The target is the HTH HARE-type domain-containing protein from Halobacteria.

Target sequence: MIATRPPGFEQLLDVLEEAEEPLTAREILERLQARDVDAFETPYRVATVLGQIEERGGPVDVVEGSPYRYRSVE

Starting antibody Fv, numbered sequentially along each chain: VH: EVTLKESGPALVKPTQTLTLTCTFSGFSLSSAMERVGWIRQPPGKALEWLANIYSKDSKFYNPSLKNRLTISKDTSKNQVVLTMTNMDPVDTATYYCARGFQFRLDVWGQGTMVTVSS VL: DIQMTQSPSSLSASVGDRVTITCLASEDIDDFLAWYQQKPGKAPKLLIYAADELESGVPSRFSGSGSGTDYTLTISSLQPEDFATYYCQQEENAPLTFGGGTKVEIK

Predicted starting complex, target first:
Amino acid sequence: MIATRPPGFEQLLDVLEEAEEPLTAREILERLQARDVDAFETPYRVATVLGQIEERGGPVDVVEGSPYRYRSVE
Amino acid sequence: EVTLKESGPALVKPTQTLTLTCTFSGFSLSSAMERVGWIRQPPGKALEWLANIYSKDSKFYNPSLKNRLTISKDTSKNQVVLTMTNMDPVDTATYYCARGFQFRLDVWGQGTMVTVSS
Amino acid sequence: DIQMTQSPSSLSASVGDRVTITCLASEDIDDFLAWYQQKPGKAPKLLIYAADELESGVPSRFSGSGSGTDYTLTISSLQPEDFATYYCQQEENAPLTFGGGTKVEIK
Repeated sequence: MIATRPPGFEQLLDVLEEAEEPLTAREILERLQARDVDAFETPYRVATVLGQIEERGGPVDVVEGSPYRYRSVE
Repeated sequence: EVTLKESGPALVKPTQTLTLTCTFSGFSLSSAMERVGWIRQPPGKALEWLANIYSKDSKFYNPSLKNRLTISKDTSKNQVVLTMTNMDPVDTATYYCARGFQFRLDVWGQGTMVTVSS
Repeated sequence: DIQMTQSPSSLSASVGDRVTITCLASEDIDDFLAWYQQKPGKAPKLLIYAADELESGVPSRFSGSGSGTDYTLTISSLQPEDFATYYCQQEENAPLTFGGGTKVEIK
């Protein structure tokens, strides 16, 4: 079975998996842009997707705060 | 419809502890993107952030007031409670609770005026 | 802590004027900035978030711009109901600091 995912989803997870520390949505967007990934226009879009992944039990942990930070969960 | 309402005493004597309750509806404080914050405003002065509580029970306080503030929640009652110790006349202000969604305070309560006087 | 310096502290303008309010952060806040309107005796109301995103139901004459440390709220054509005090707030790091406010008076 092949799951269909939004554009940029796998690159988003790759950024989190490569990071040594939890990242803010802005930091994630900057790393995506450095990889020529333009699936996300704003940090709010990044944050929204990551929040939804975490709520559905996916491999993302949301670190509460201001700003929020995000990390991979394995 | 998201709403929040502050309740608590209108008058507190110096050195007493203030307890304020925020009762909310229209959301359950269960999303990673949600929080409840407390903000105060002395008469004629600017807004000052006091504390946040998040869905996973993370708590953040204004460091200038950190030793005086305690925030807690009871999501089964849709309530957030702020306690502030050792009240002083300079703490006279309107106290607001507000829902935070990601990086903004999108819905505010009407506020409650607290006067600290002998 | 991130200090927010808001200017001017007050202004007077005529209906129809273009009004700009500036907010300076003491360090880069990465567009995590919101603008609030507060009318006398009322709670603040969210106008703009993420520096330039208009909150639902807010009239299109309000706009936000800026980046880094420098942010601006613009009212393109001032209306009588825009008499209020305006606050910026940074949302990057706690303590979540507000600017000192700008009181807008209508002539």

All structures and effects on binding described here come from computation, not experiment.

## Mutant 1

What do heavy S58N, heavy F101Y and light P95L do to the starting design?

Prediction: The mutant outperforms it in silico and becomes the parent sequence. Heavy N58 keeps a hydrogen bond to target E64. Two positions without steady contacts now join in: heavy Y101, with its added hydroxyl, hydrogen-bonds to target E55, and light L95 rests against target S66. Either could contribute to the gain.

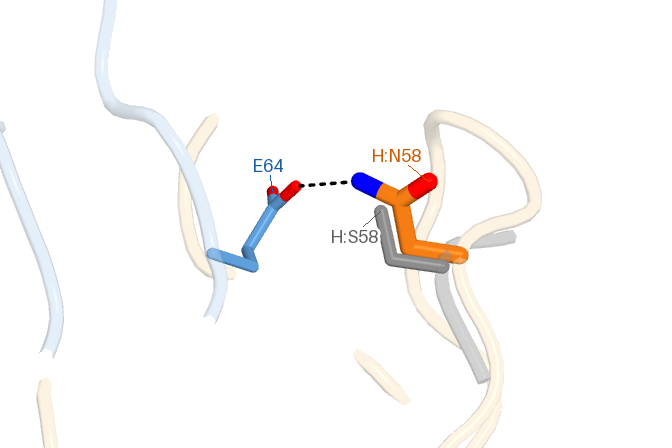
Heavy S58N beside target E64, with the old side chain gray, the new one orange and the target blue. Only one of the repeated predictions is pictured each time, with dashes for its possible hydrogen bonds; a bond that most other predictions lack is treated as absent in the text.

## Mutant 2

How does heavy Q102E fare with heavy F103G?

Prediction: The pair underperforms badly in silico, yielding no reliable complex. In the parent sequence, the heavy Q102 backbone hydrogen-bonds to target Y44, and heavy F103 lies against target Y44, A47 and Y68. Stripping the ring from this aromatic patch is the likelier problem.

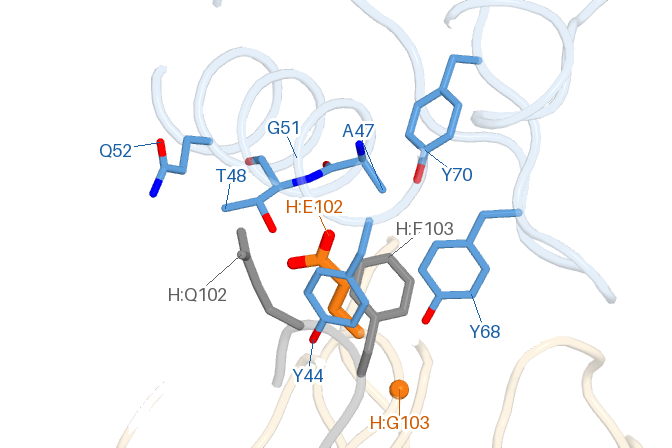
Heavy Q102E and F103G near target Y44, A47 and Y68.

## Mutant 3

What follows from heavy S31Y, heavy Y54K and light A50F?

Prediction: In silico, this mutant greatly underperforms, and its placement is uncertain. Previously, heavy S31 touched target E55, light A50 touched target Y44, and heavy Y54 met target E64 and Y68. Lysine may be a poor stand-in for that ring, or the two new rings may crowd the interface.

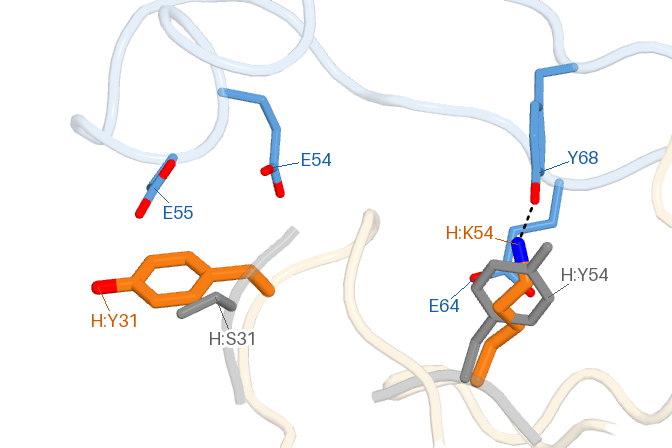
Heavy Y54K and S31Y with target E54, E55, E64 and Y68.

## Mutant 4

What is the effect of heavy M33R plus light Y49N?

Prediction: They underperform by a wide margin in silico, leaving no trustworthy pose. Heavy M33 sat against target V62 and Y68, whereas light Y49 only grazed target Y44. A charged arginine probably suits methionine's largely nonpolar site poorly.

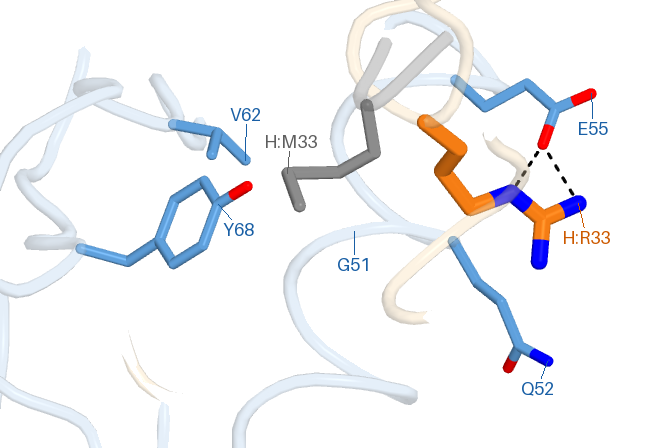
Heavy M33R near target E55, V62 and Y68.

## Mutant 5

How do heavy A32Y, heavy Q102N and light F32V compare with the parent sequence?

Prediction: They severely underperform it in silico, with no dependable binding mode. Heavy A32 adjoined target E54 and E55, heavy Q102 bonded through its backbone to target Y44, and light F32 covered target P43, Y44 and A47. Added bulk at heavy 32 and lost coverage at light 32 are both plausible causes.

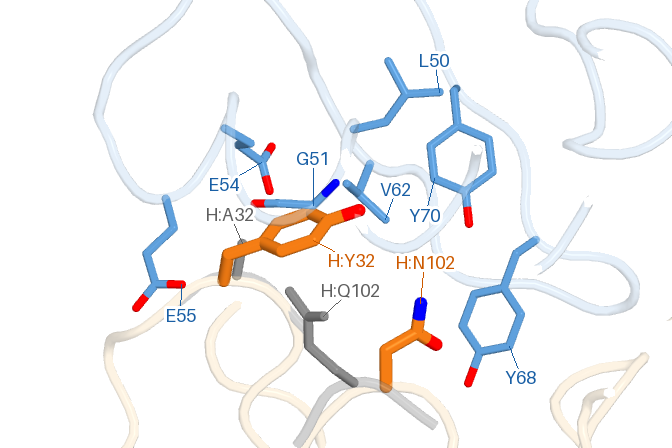
Heavy A32Y and Q102N, overlaid on the parent pose, near target E54, E55 and Y68.

## Mutant 6

What happens with heavy K56N, heavy Q102R and light A94S?

Prediction: The trio underperforms sharply in silico and cannot be placed with confidence. Heavy K56 formed salt bridges with target E54 and D61, which neutral asparagine cannot reproduce. That may matter most, since heavy Q102 and light A94 made their hydrogen bonds through the backbone.

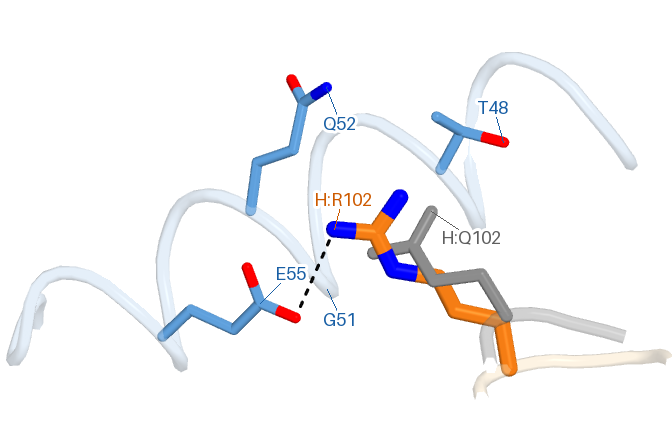
Heavy Q102R with target T48, G51, Q52 and E55.

## Mutant 7

Where does heavy M33F with heavy Q102E lead?

Prediction: This pair outperforms in silico, and both replacements are kept. Heavy F33 retains methionine's contacts with target V62 and Y68 and adds target A47, G51 and Y70, suggesting that the ring fills this site more fully. Heavy E102 trades a backbone bond to target Y44 for contact with target T48. Its acceptance here points toward heavy F103G as the trouble in mutant 2.

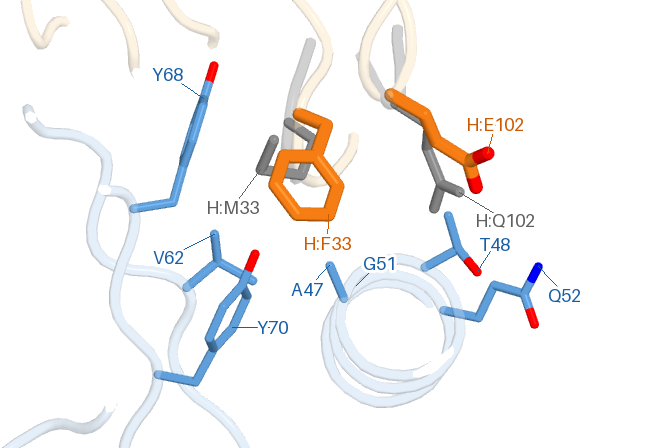
Heavy M33F and Q102E among target A47, T48, V62, Y68 and Y70.

## Mutant 8

What comes of heavy A32Y alongside light E92G?

Prediction: The mutant heavily underperforms in silico, and its pose is unresolved. Heavy A32 lay against target G51, while light E92 merely brushed target P67 and Y68. Both mutants with heavy Y32 fare alike, hinting at too little room for a ring.

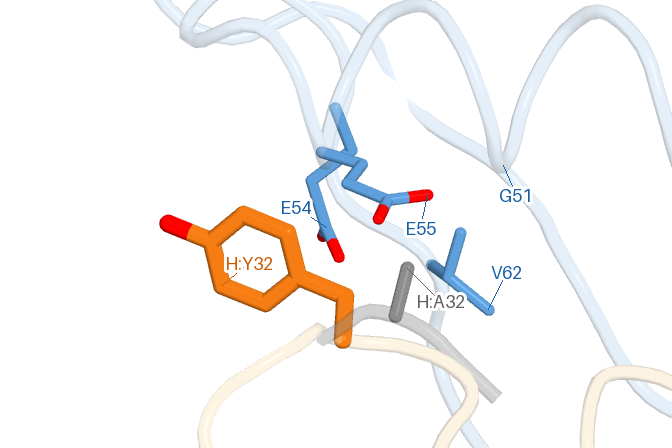
Heavy A32Y, overlaid on the parent pose, near target G51, E54, E55 and V62.

## Mutant 9

How does the design respond to heavy E102H and light D31F?

Prediction: It underperforms in silico. Heavy H102 still touches target T48 and adds hydrogen bonds to target Y44 and E55, and light F31 firms up a faint contact with target T42. However, heavy S31 loses its bond to target E55 and heavy F103 leaves target T48. These mixed changes do not clearly explain the decline.

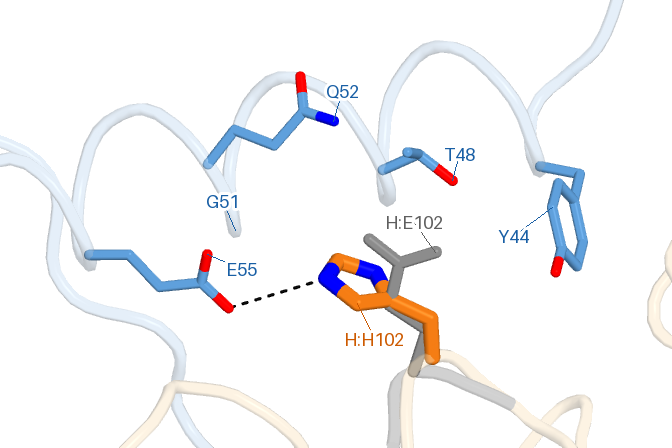
Heavy E102H with target Y44, T48 and E55.

## Mutant 10

What do heavy F60Y and light A94Q change?

Prediction: Together they underperform in silico. Both new side chains reach target Y68, but heavy 60 leaves target E64 and light 94 loses its backbone bond to target G65. Heavy F33 also parts from target V62 and Y70, so the losses may outweigh the gains.

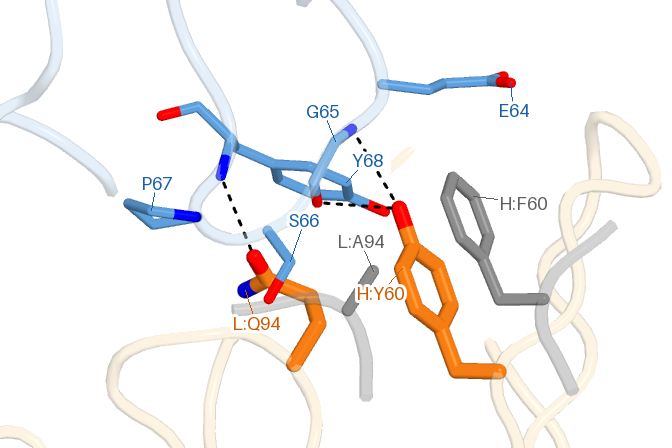
Light A94Q and heavy F60Y along target E64 to Y68.

## Mutant 11

What results from light D31S with light N93M?

Prediction: In silico, the mutant underperforms by a large margin. Light 31 remains peripheral, and light M93 touches target S66 and P67 as asparagine did. Heavy F103 loses target T48 and light L95 loses target S66, changes that hardly account for so steep a drop.

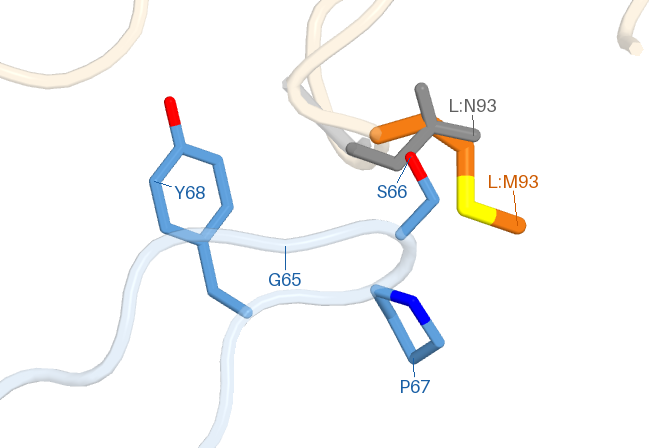
Light N93M beside target G65 to Y68.

## Mutant 12

How do heavy E34R and light N93G perform?

Prediction: They outperform the parent sequence in silico and are carried forward. Heavy 34, formerly without a steady contact, reverses charge and forms a salt bridge with target E55. Light G93 gives up close contact with target S66 and P67, but neighboring light E92 gains a backbone bond to target Y68. Charge matching and glycine's flexibility could both help.

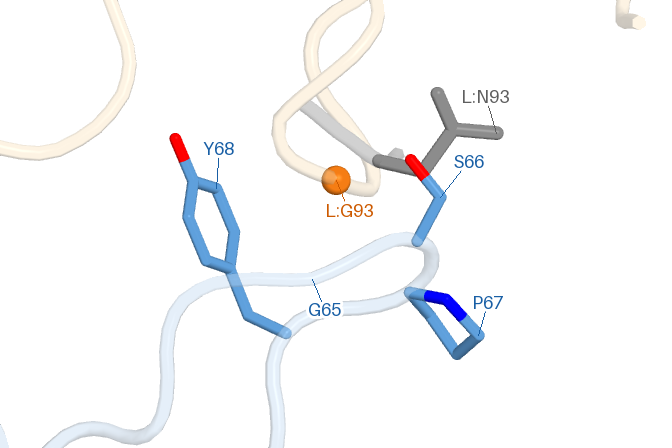
Light N93G next to target G65 to Y68.

## Mutant 13

What about light D31R with light G93A?

Prediction: This combination underperforms in silico. Light R31, like aspartate, only skims target T42 and Y44. Light A93 meets target S66, but light E91 loses its packing against target Y68 and light E92 its backbone bond there. Even a methyl group may disturb the fit between these loops.

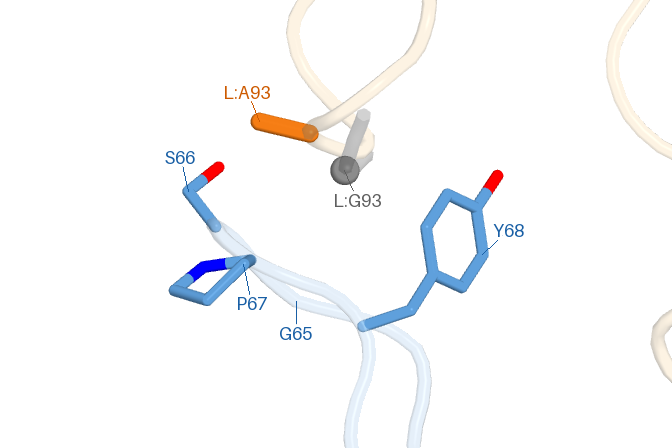
Light G93A with target G65 to Y68.

## Mutant 14

What happens when heavy K56W, light E92F and light A94R are combined?

Prediction: The mutant drastically underperforms in silico. Heavy W56 makes no lasting contact, forfeiting salt bridges to target E54, D61 and E64, probably a major cost. Light R94 reaches target Y68, but light F92 loses the backbone bond to it, and heavy Y54 no longer packs there.

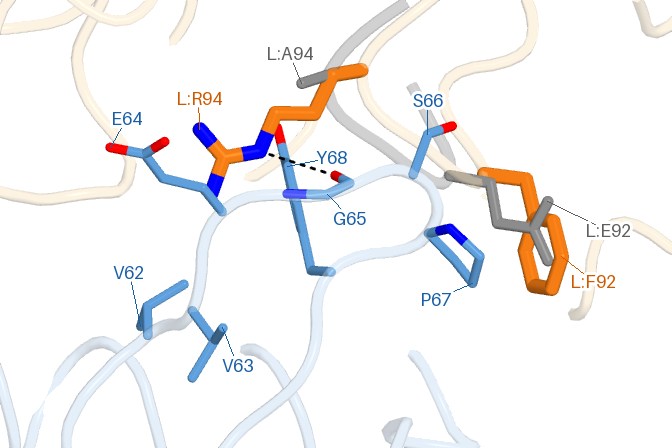
Light A94R and E92F along target V62 to Y68.

## Mutant 15

How does light E92Q fare with light A94S?

Prediction: It roughly matches the parent sequence in silico, and neither replacement is kept. Light Q92 and S94 preserve the backbone bonds to target Y68 and G65, respectively, which may explain the tolerance. Serine's extra hydrogen bond to target G65 brings no evident benefit.

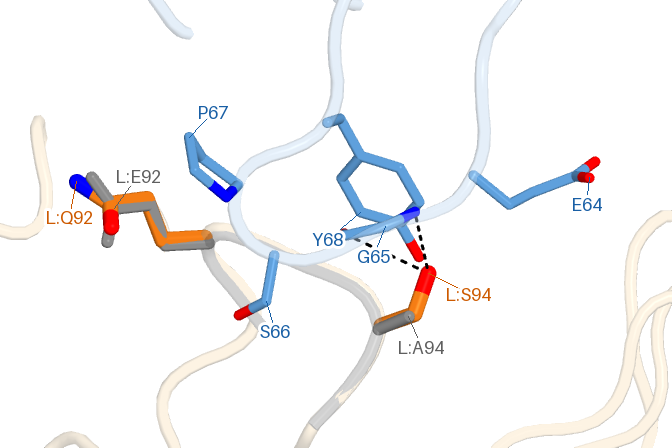
Light A94S and E92Q beside target E64 to Y68.

## What the target favors

Mutant 12 is the best design, far outperforming the start in silico. It carries heavy M33F, E34R, S58N, F101Y and Q102E, with light N93G and P95L.

Final sequence: VH: EVTLKESGPALVKPTQTLTLTCTFSGFSLSSAFRRVGWIRQPPGKALEWLANIYSKDNKFYNPSLKNRLTISKDTSKNQVVLTMTNMDPVDTATYYCARGYEFRLDVWGQGTMVTVSS VL: DIQMTQSPSSLSASVGDRVTITCLASEDIDDFLAWYQQKPGKAPKLLIYAADELESGVPSRFSGSGSGTDYTLTISSLQPEDFATYYCQQEEGALLTFGGGTKVEIK

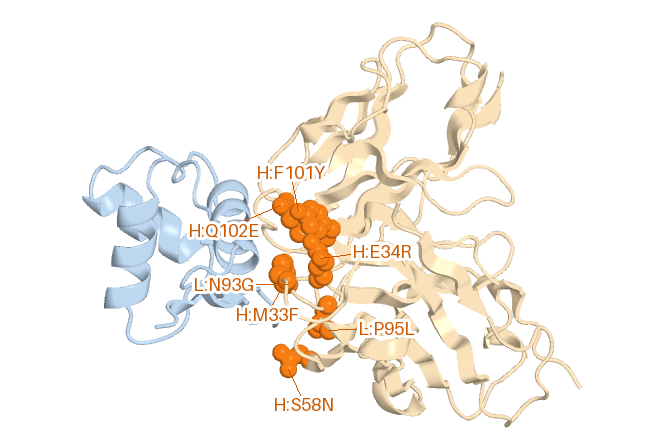
The final complex, with the target pale blue, the binder pale orange and side chains that differ from the start as orange spheres.

The predictions favor aromatic side chains against target Y44, A47 and Y68, supplied by heavy F33, Y54 and F103 and light F32. They also favor complementary charges: heavy K56 facing target E54, D61 and E64, heavy R34 facing target E55, and light D28 and D30 facing target R26.

Along the target loop from E64 to Y68, the preferred design uses a polar heavy N58, an aromatic heavy F60, a hydrogen bond from light E91, and backbone bonds from light E92, A94 and L95 around a flexible light G93.

The predictions argue against removing the rings at heavy 54, heavy 103 or light 32, neutralizing heavy 56, placing arginine at heavy 33, or enlarging heavy A32 or light G93. Because every mutant combines replacements, these preferences for single positions remain inferences.